Side-chain preferences of a nanobody designed against a fungal alpha-beta barrel protein

The target is a stress responsive alpha-beta barrel domain-containing protein from a fungus of uncertain classification, with the sequence: MAVEHVVFLKLKQMNSEEWRTISETFHGMKNKIPGILDMSIGSNFNAERNKGFTHALRVKFQDEQSLQKYADHPLHLHFKKLLVHESDPICLDWKC

The starting binder is a nanobody of 122 residues, numbered sequentially along the chain: QVQLQESGGGLVQPGGSLRLSCSASGSTEDLVRMGWYRQALGKQRELVANILAFDITIYIDSVKGRFTISRDNAKNMVYLQMNSLKPEDTAVYFCNALKLVNEDGIHYLTYWGQGTQVTVSS

Structure prediction before any mutation:
């Protein structure tokens, strides 16, 4: 069964080149990490019920094993370092 | 504390080739992105190509298939191979680097080279 992986992020303010680097690194994972079916990352534009989250990312995996391999993959760990957090992220995973 | 130095620019005929080089020196740890930008006379500086971690490469549409960005980590060098050059590629080409630092909190620093002129005469 496929897995949806969603993370809500509270990030410190960044300029356009910093954001480009984060976005390009994120999307570059699709061709380097097996088992990614689809992905997106973006800034929140919803003014209500956002609880202060500024950004979100979504990755759809082929299966749970692909998610586990992604979690420990060096490129994903590098991507996580690029994120300058204001506070802790929230992560939800579900089977689909 | 990163110095970037470009070389390899020059005058070429349409259809010709050039290879630009950028050497990085100083505190080069945690360069999370290197790349090439260009600025034609009277125009804004624009991205040409980036190289990121794990050799992820990004190109603008107008140079795809003609330009190749690459890196030699042992020499701290980034290259831009430019083939099938056109007059519209005429510009000053700048090397760029983005560094992630963790001093007084995590933040980014941007570095630029002085630029190298590429002229493609018709």
């Amino acid at each position: 069964m496929a897995v949806e992986h969603v993370v809500f992020l509270k990030l410190k303010q960044m300029n356009s080149e910093e954001w480009r680097t984060i976005s390009e690194t994120f999307h570059g994972m699709k061709n380097k990490i097996p088992g990614i079916l689809d992905m997106s990352i973006g800034s929140n534009f919803n003014a209500e019920r956002n609880k202060g989250f500024t950004h979100a990312l979504r990755v759809k995996f082929q299966d749970e094993q692909s998610l586990q391999k992604y979690a420990d993959h060096p490129l994903h760990l590098h991507f996580k370092k690029l994120l300058v957090h204001e506070s802790d992220p929230i992560c939800l995973d579900w089977k689909c | 504390q990163v110095q970037l130095q470009e070389s390899g620019g020059g005058l070429v005929q349409p259809g010709g080739s050039l290879r630009l080089s950028c050497s990085a020196s100083g505190s080069t740890e945690d360069l999370v992105r290197m790349g090439w930008y260009r600025q034609a006379l009277g125009k804004q500086r624009e991205l040409v190509a980036n190289i990121l971690a794990f050799d992820i490469t990004i190109y603008i549409d107008s140079v795809k298939g003609r330009f190749t960005i690459s890196r030699d980590n042992a020499k701290n060098m980034v290259y831009l191979q430019m083939n099938s050059l056109k007059p519209e590629d005429t510009a000053v080409y700048f090397c760029n680097a983005l560094k992630l630092v963790n001093e007084d909190g995590i933040h980014y620093l941007t570095y630029w080279g002085q630029g190298t002129q590429v002229t493609v005469s018709s």

The site is largely helical. One stretch of the target presents Glu17, Glu18, Arg20, Thr21, Glu24, Thr25 and Gly28, and another presents Pro74, Leu75, His78, Lys81 and Leu82, with loops at the margins. The binder meets them with all three complementarity-determining regions (CDRs) and the framework residues Tyr37 and Leu47. All structures and effects described here are computed, and none has been confirmed by experiment. Each variant is built on and compared with the running best, initially the starting design.

I56T gives a poorer predicted binder. In CDR2, Ile56 rests against the target's Gly28 and Leu75, whereas threonine only grazes Glu24, Gly28 and Lys32. Glycine leaves an open patch on a helix, which the shorter, more polar side chain probably covers less well.

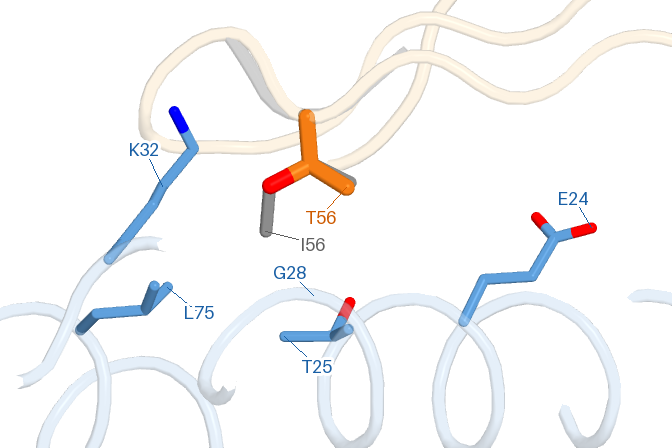
I56T near target Gly28 and Leu75, with the old side chain gray, the new one orange and target residues blue. Dashes in these pictures mark polar contacts in a single prediction; the text follows the consensus of the predictions, so the two can differ.

L100E is predicted to impair binding severely. Leu100 of CDR3 lies against the target's Lys81, and although glutamate might seem a natural partner for lysine, the variant has no reliable docked arrangement. Losing nonpolar contact and bringing acid to an already acidic site are both plausible causes.

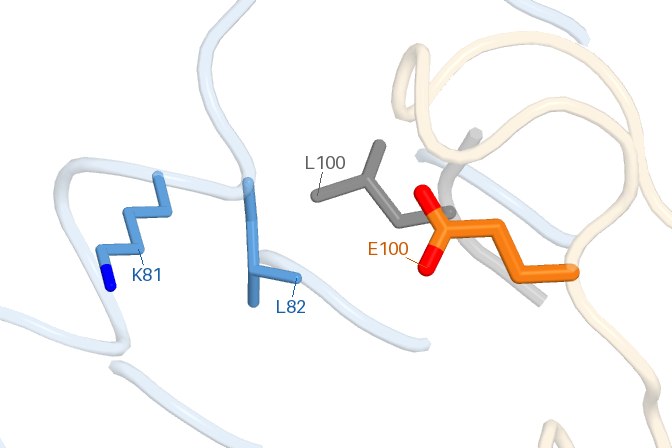
L100E beside target Lys81 and Leu82.

I58N + L98F + I106Y comes out about level in the prediction. In CDR2, Asn58 keeps isoleucine's contact with the target's Glu24 and adds a hydrogen bond to it. In CDR3, Phe98 lies on target Glu17 and Glu18, where leucine lay on Glu18 and Thr21, and Tyr106 reaches target Val84 from a position that had no lasting partner. The binder's Leu100 also picks up Leu82. These contacts bring no net gain, and the starting design is retained.

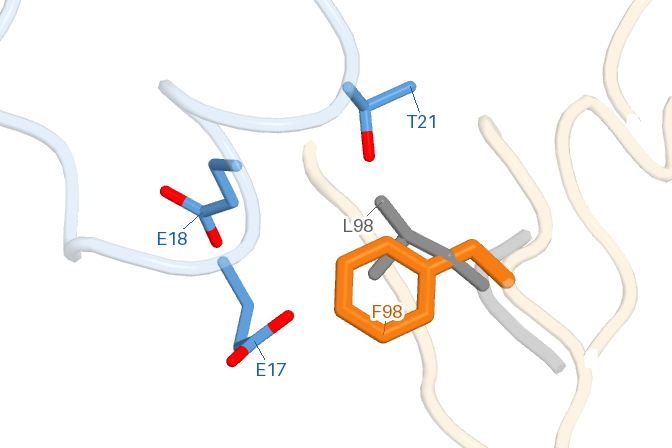
L98F with target Glu17, Glu18 and Thr21.

V32M + R33E falls far behind in the prediction. In CDR1, Val32 touches the target's His78 and Leu82, while Arg33 forms a salt bridge with Glu17 and hydrogen bonds to its backbone and to Thr21. The variant cannot be placed with confidence. Reversing the charge opposite Glu17 is a likely cause, though the longer methionine may contribute.

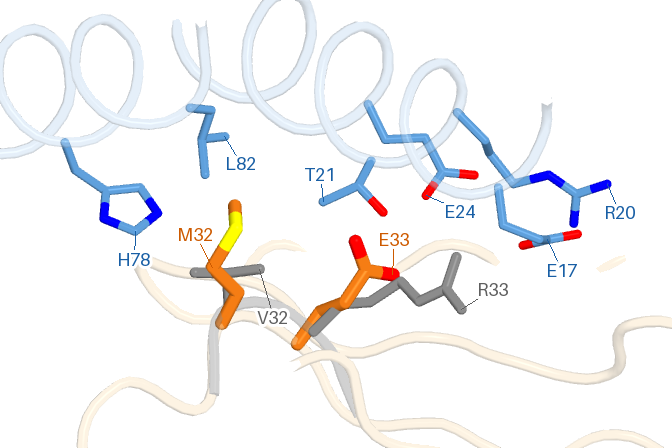
V32M + R33E laid onto the earlier pose, with target Glu17, Thr21, His78 and Leu82.

L52F + F54Y is also a much poorer predicted binder. Within CDR2, Leu52 sits on the target's Thr21, Glu24 and Thr25, and Phe54 lies against Pro74 and Leu75 while its backbone hydrogen-bonds to Lys32. No dependable pose emerges. Both replacements are larger, so crowding is possible, but their effects cannot be separated.

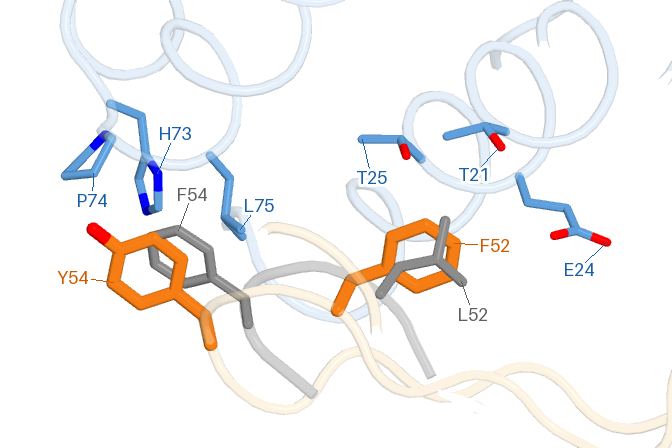
L52F + F54Y near target Thr21, Glu24, Pro74 and Leu75.

V32S + I56L is predicted to impair binding greatly, and its placement is uncertain. Serine offers less nonpolar surface than Val32 presented to the target's His78 and Leu82. Leucine keeps the size of Ile56 but branches differently over Gly28 and Leu75. Either change could be responsible.

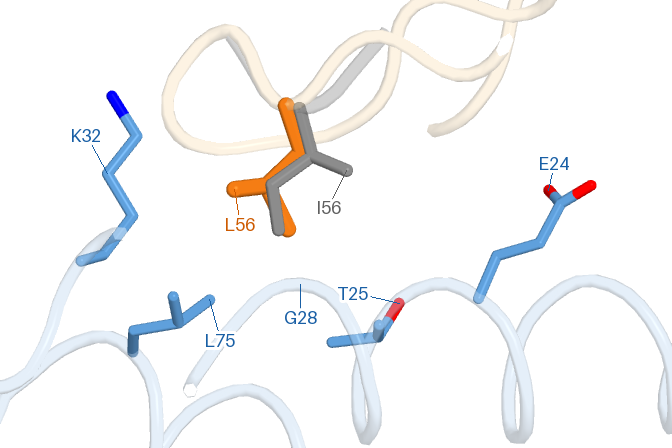
I56L with target Gly28, Leu75 and neighboring residues.

N50S + F54L comes out behind in the prediction. Asn50 in CDR2 hydrogen-bonds to the target's Glu24, which the shorter serine hardly reaches. Leu54 preserves the backbone bond to Lys32 and the contact with Leu75 but loses Pro74. The binder's Arg33 meanwhile exchanges its bond to Thr21 for a salt bridge with Glu24. Both smaller side chains seem to give up useful reach.

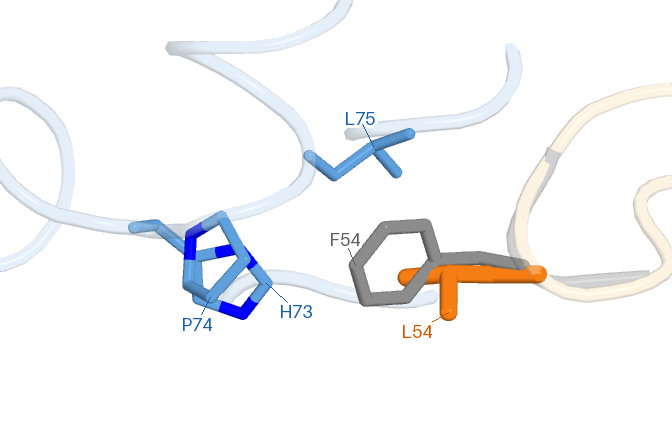
F54L beside target His73, Pro74 and Leu75.

I58N on its own is predicted to improve binding and becomes the running best. Isoleucine merely touches the target's Glu24, whereas asparagine also donates a hydrogen bond, which plausibly suits a carboxylate better. The gain comes even though the binder's Arg33 and Leu52 no longer press against Thr21. It also suggests that L98F + I106Y cancelled this benefit in the earlier combination.

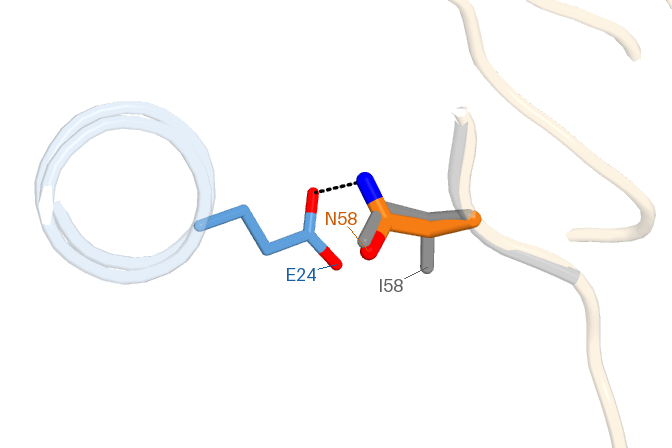
I58N beside target Glu24.

With Y108S, the design is a poorer predicted binder. Tyr108 in CDR3 lies on the target's Glu18 and hydrogen-bonds to the backbone of Leu82. Serine bonds to Glu18 through both side chain and backbone but cannot span the gap to Leu82. Elsewhere, the binder's Leu98 loses Thr21 as Leu52 regains it, Tyr37 bonds to Arg20, and Arg33 draws close to that like-charged residue. The new bonds apparently do not make up for the missing ring in this setting.

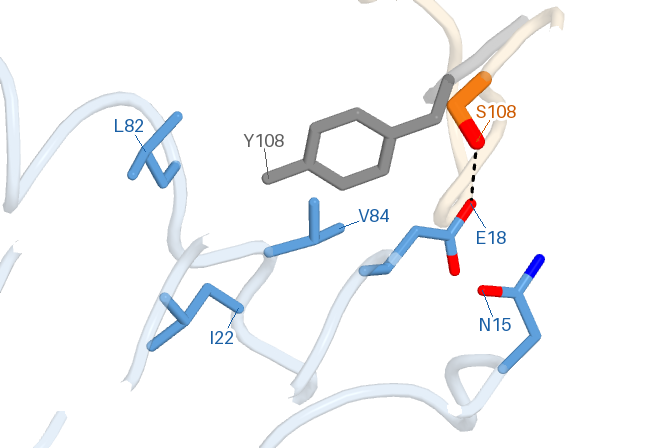
Y108S with target Asn15, Glu18 and Leu82.

N50D + L52E + I56D drops far behind in the prediction, with no trustworthy pose. The mutations replace a hydrogen-bond donor to the target's Glu24 and the nonpolar groups covering Glu24, Thr25, Gly28 and Leu75. Three carboxylates so near Glu24 probably repel it and one another.

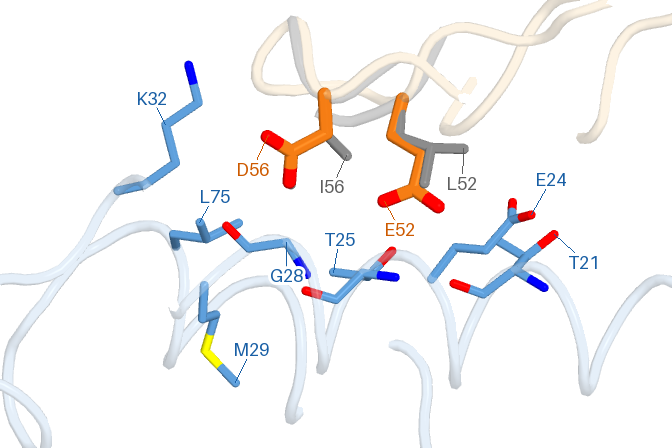
L52E and I56D laid onto the earlier pose, near target Glu24, Thr25, Gly28 and Leu75.

L98F + I106Y + Y108S is a better predicted binder, and all three mutations enter the running best. The pose shifts. Where Ile106 had no stable contact, tyrosine settles among the target's Lys12, Gln13, Met14, Glu18, Ile22, Leu83 and Val84 and hydrogen-bonds to the Val84 backbone. Ser108 bonds to Glu18, giving up Leu82, and Phe98 extends leucine's contact with Thr21 to Glu17 and Glu18. The binder's Val32 moves from His78 and Leu82 to Thr21, Tyr37 switches from Glu17 to Arg20, and Arg33 again nears Arg20.

This design differs from the earlier I58N + L98F + I106Y variant only by Y108S, so the serine that hurts the prediction alone helps it here. A reasonable inference is that removing the ring at 108 makes room for the ring at 106, which previously reached only Val84.

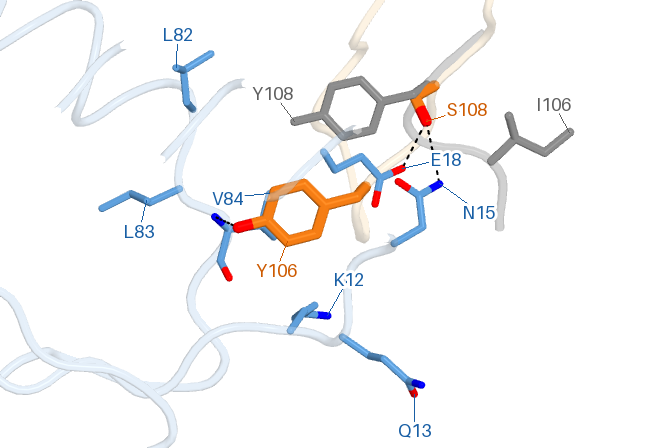
I106Y and Y108S, with the old binder laid onto the new pose, near target Lys12, Glu18, Leu82 and Val84.

R33Y + N102D + D104A is predicted to impair binding sharply. Tyr33 only brushes the target's Thr21, forfeiting arginine's salt bridge and hydrogen bonds, and the binder's Val32 loses Thr21 too. In CDR3, Asn102 bonded to the backbone of target Lys81 and Leu82 and touched Val84, while Asp104 grazed Lys12; neither replacement holds a contact. The loss of Arg33 is a plausible cause but is not isolated.

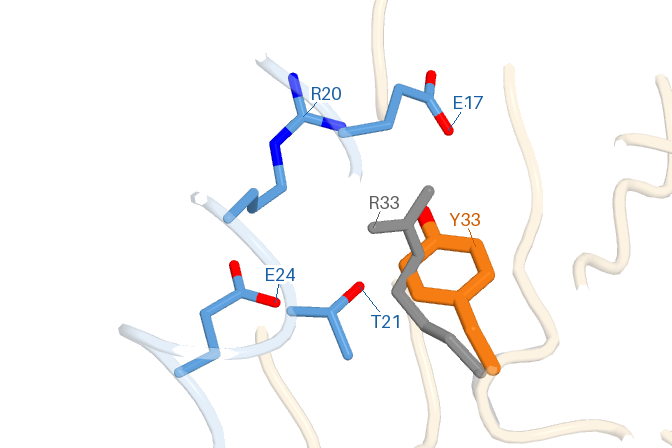
R33Y with target Glu17, Arg20, Thr21 and Glu24.

A53P + N102L comes out ahead in the prediction and is carried forward. Pro53 keeps alanine's contact with the target's His78 and may stiffen CDR2. Leu102 trades asparagine's backbone hydrogen bonds for nonpolar contact with Leu82 and Val84, a natural match for leucine. The binder's Tyr106 gains a bond to the Leu82 backbone while leaving Leu83, and Leu52 loses Thr25. Either mutation, or both, could account for the gain.

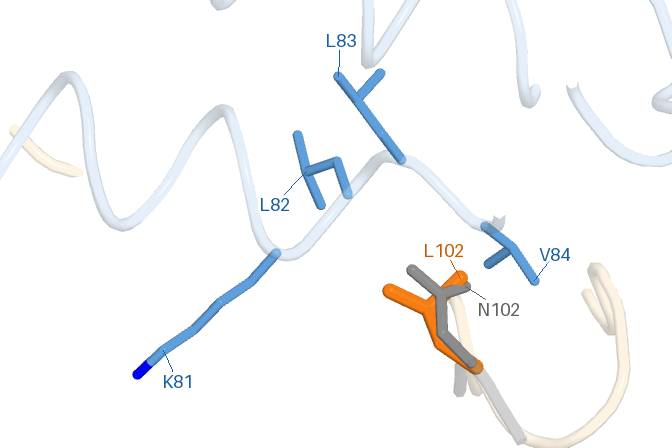
N102L beside target Lys81, Leu82, Leu83 and Val84.

P53S + F54P + F98T yields a far poorer predicted binder whose position is unresolved. It removes the binder's proline from target His78, one aromatic ring from Pro74, Leu75 and His78, and another from Glu17 and Glu18. Proline at 54 could also distort the backbone that bonds to Lys32.

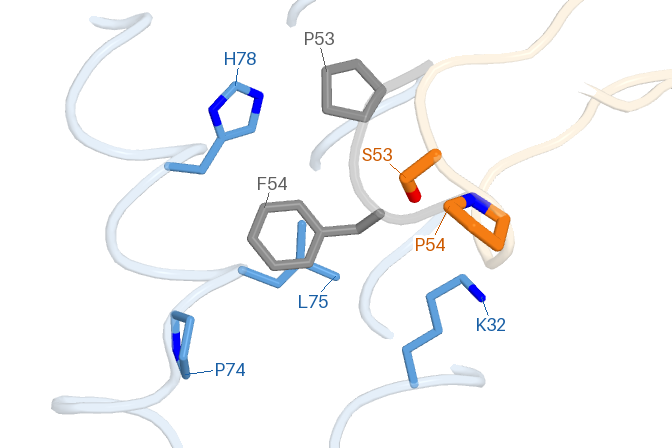
P53S and F54P laid onto the earlier pose, with target Lys32, Pro74, Leu75 and His78.

R33Y + F54M likewise ends well behind in the prediction, without a credible pose. Tyrosine cannot reproduce Arg33's charge pairing with the target's Glu17, and flexible methionine lacks the flat face that Phe54 sets against Pro74, Leu75 and His78. Both losses may matter.

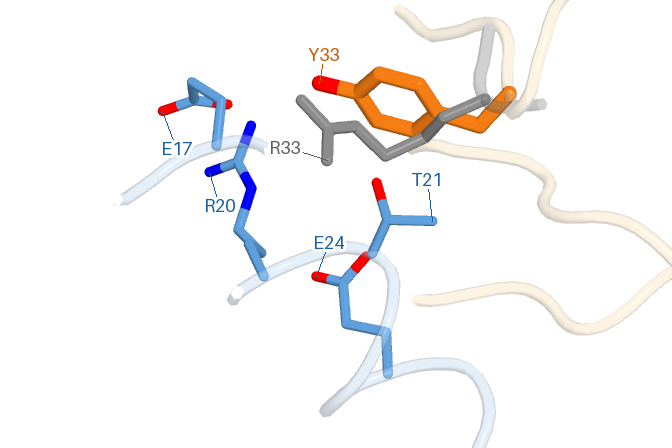
R33Y laid onto the earlier pose, near target Glu17, Arg20 and Thr21.

N50Y + F54W + I56H is predicted to impair binding heavily, although much of the interface survives. Tyr50 still bonds to the target's Glu24, and Trp54 keeps phenylalanine's partners. His56, however, touches only Gly28, where isoleucine by now also covered Thr25, Lys32 and Leu75. The binder's Arg33 loses its bond to the Glu17 backbone, Tyr37 loses Arg20, and Leu52 slides from Thr21 to Thr25. The added bulk may unsettle the wider fit.

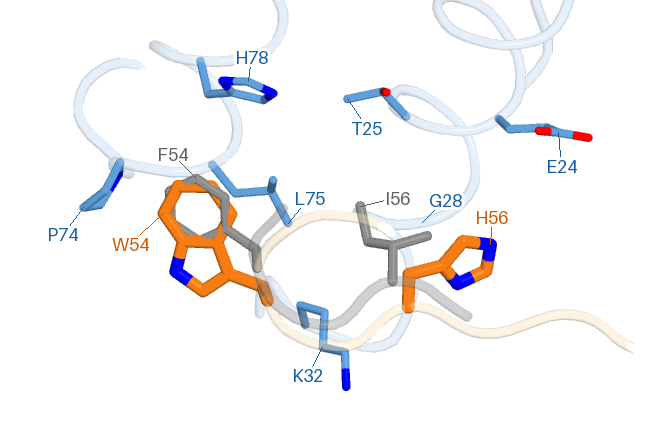
F54W and I56H with target Gly28, Lys32, Pro74, Leu75 and His78.

L100I + L102P is a poorer predicted binder. Ile100 rests on the target's Glu18 and Thr21, which leucine only skimmed, but Pro102 merely grazes Lys81 and Val84 in place of leucine's contact with Leu82 and Val84. The binder's Asp104 loses a salt bridge to Lys12, Ile56 loses Lys32, and Leu52 again moves from Thr21 to Thr25. Proline may reshape CDR3 at a cost that Ile100 cannot offset.

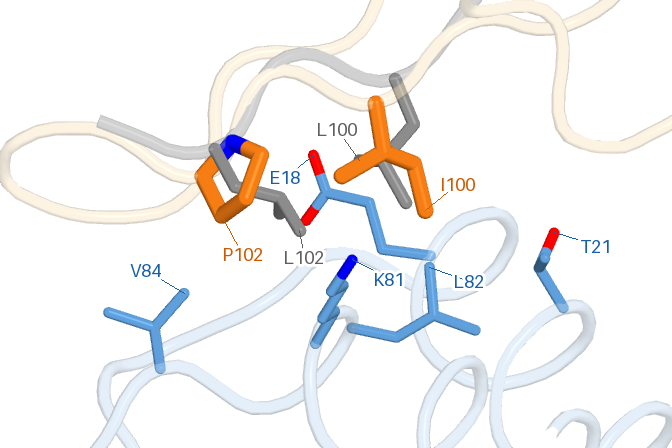
L100I + L102P with target Glu18, Thr21, Leu82 and Val84.

The best design overall carries A53P + I58N + L98F + N102L + I106Y + Y108S. It is a far better predicted binder than the start, and its interface is modelled with confidence. Its sequence is: QVQLQESGGGLVQPGGSLRLSCSASGSTEDLVRMGWYRQALGKQRELVANILPFDITNYIDSVKGRFTISRDNAKNMVYLQMNSLKPEDTAVYFCNAFKLVLEDGYHSLTYWGQGTQVTVSS

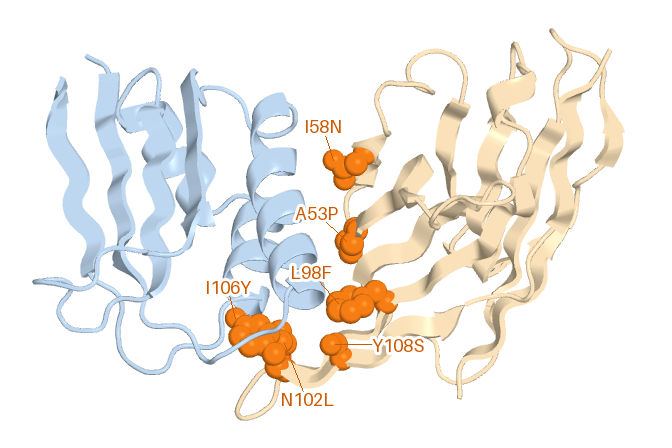
The final complex, with the target pale blue, the binder pale orange and side chains that differ from the start as orange spheres.

The predictions favor a binder that offers positive charge and hydrogen-bond donors to the target's glutamates and well-fitted nonpolar groups to the surfaces around them. Arg33 pairs with Glu17, Asn50 bonds to Glu24, and Tyr37 meets Arg20. Asparagine is also preferred at 58, although its bond to Glu24 is not evident in the final model. The rest of CDR2 is best served by Leu52 on Thr21 and Glu24, Pro53 on His78, Phe54 against Pro74, Leu75 and His78, and Ile56 over Gly28. In CDR3, the favored arrangement has Phe98 across Glu17 and Glu18, Leu102 on Leu82 and Val84, Asp104 paired with Lys12, and Tyr106 reaching Met14, Ile22 and Val84. A small serine at 108, bonding to Asn15 and Glu18, is favored only in the company of Phe98 and Tyr106.

The predictions disfavor glutamate at binder position 100, clustered acids facing the target's Glu24, and proline at 102 alongside Ile100. Every variant that replaces Val32, Arg33, Asn50, Leu52, Phe54 or Ile56 also comes out behind, so these are best retained, although among them only Ile56 is tested on its own.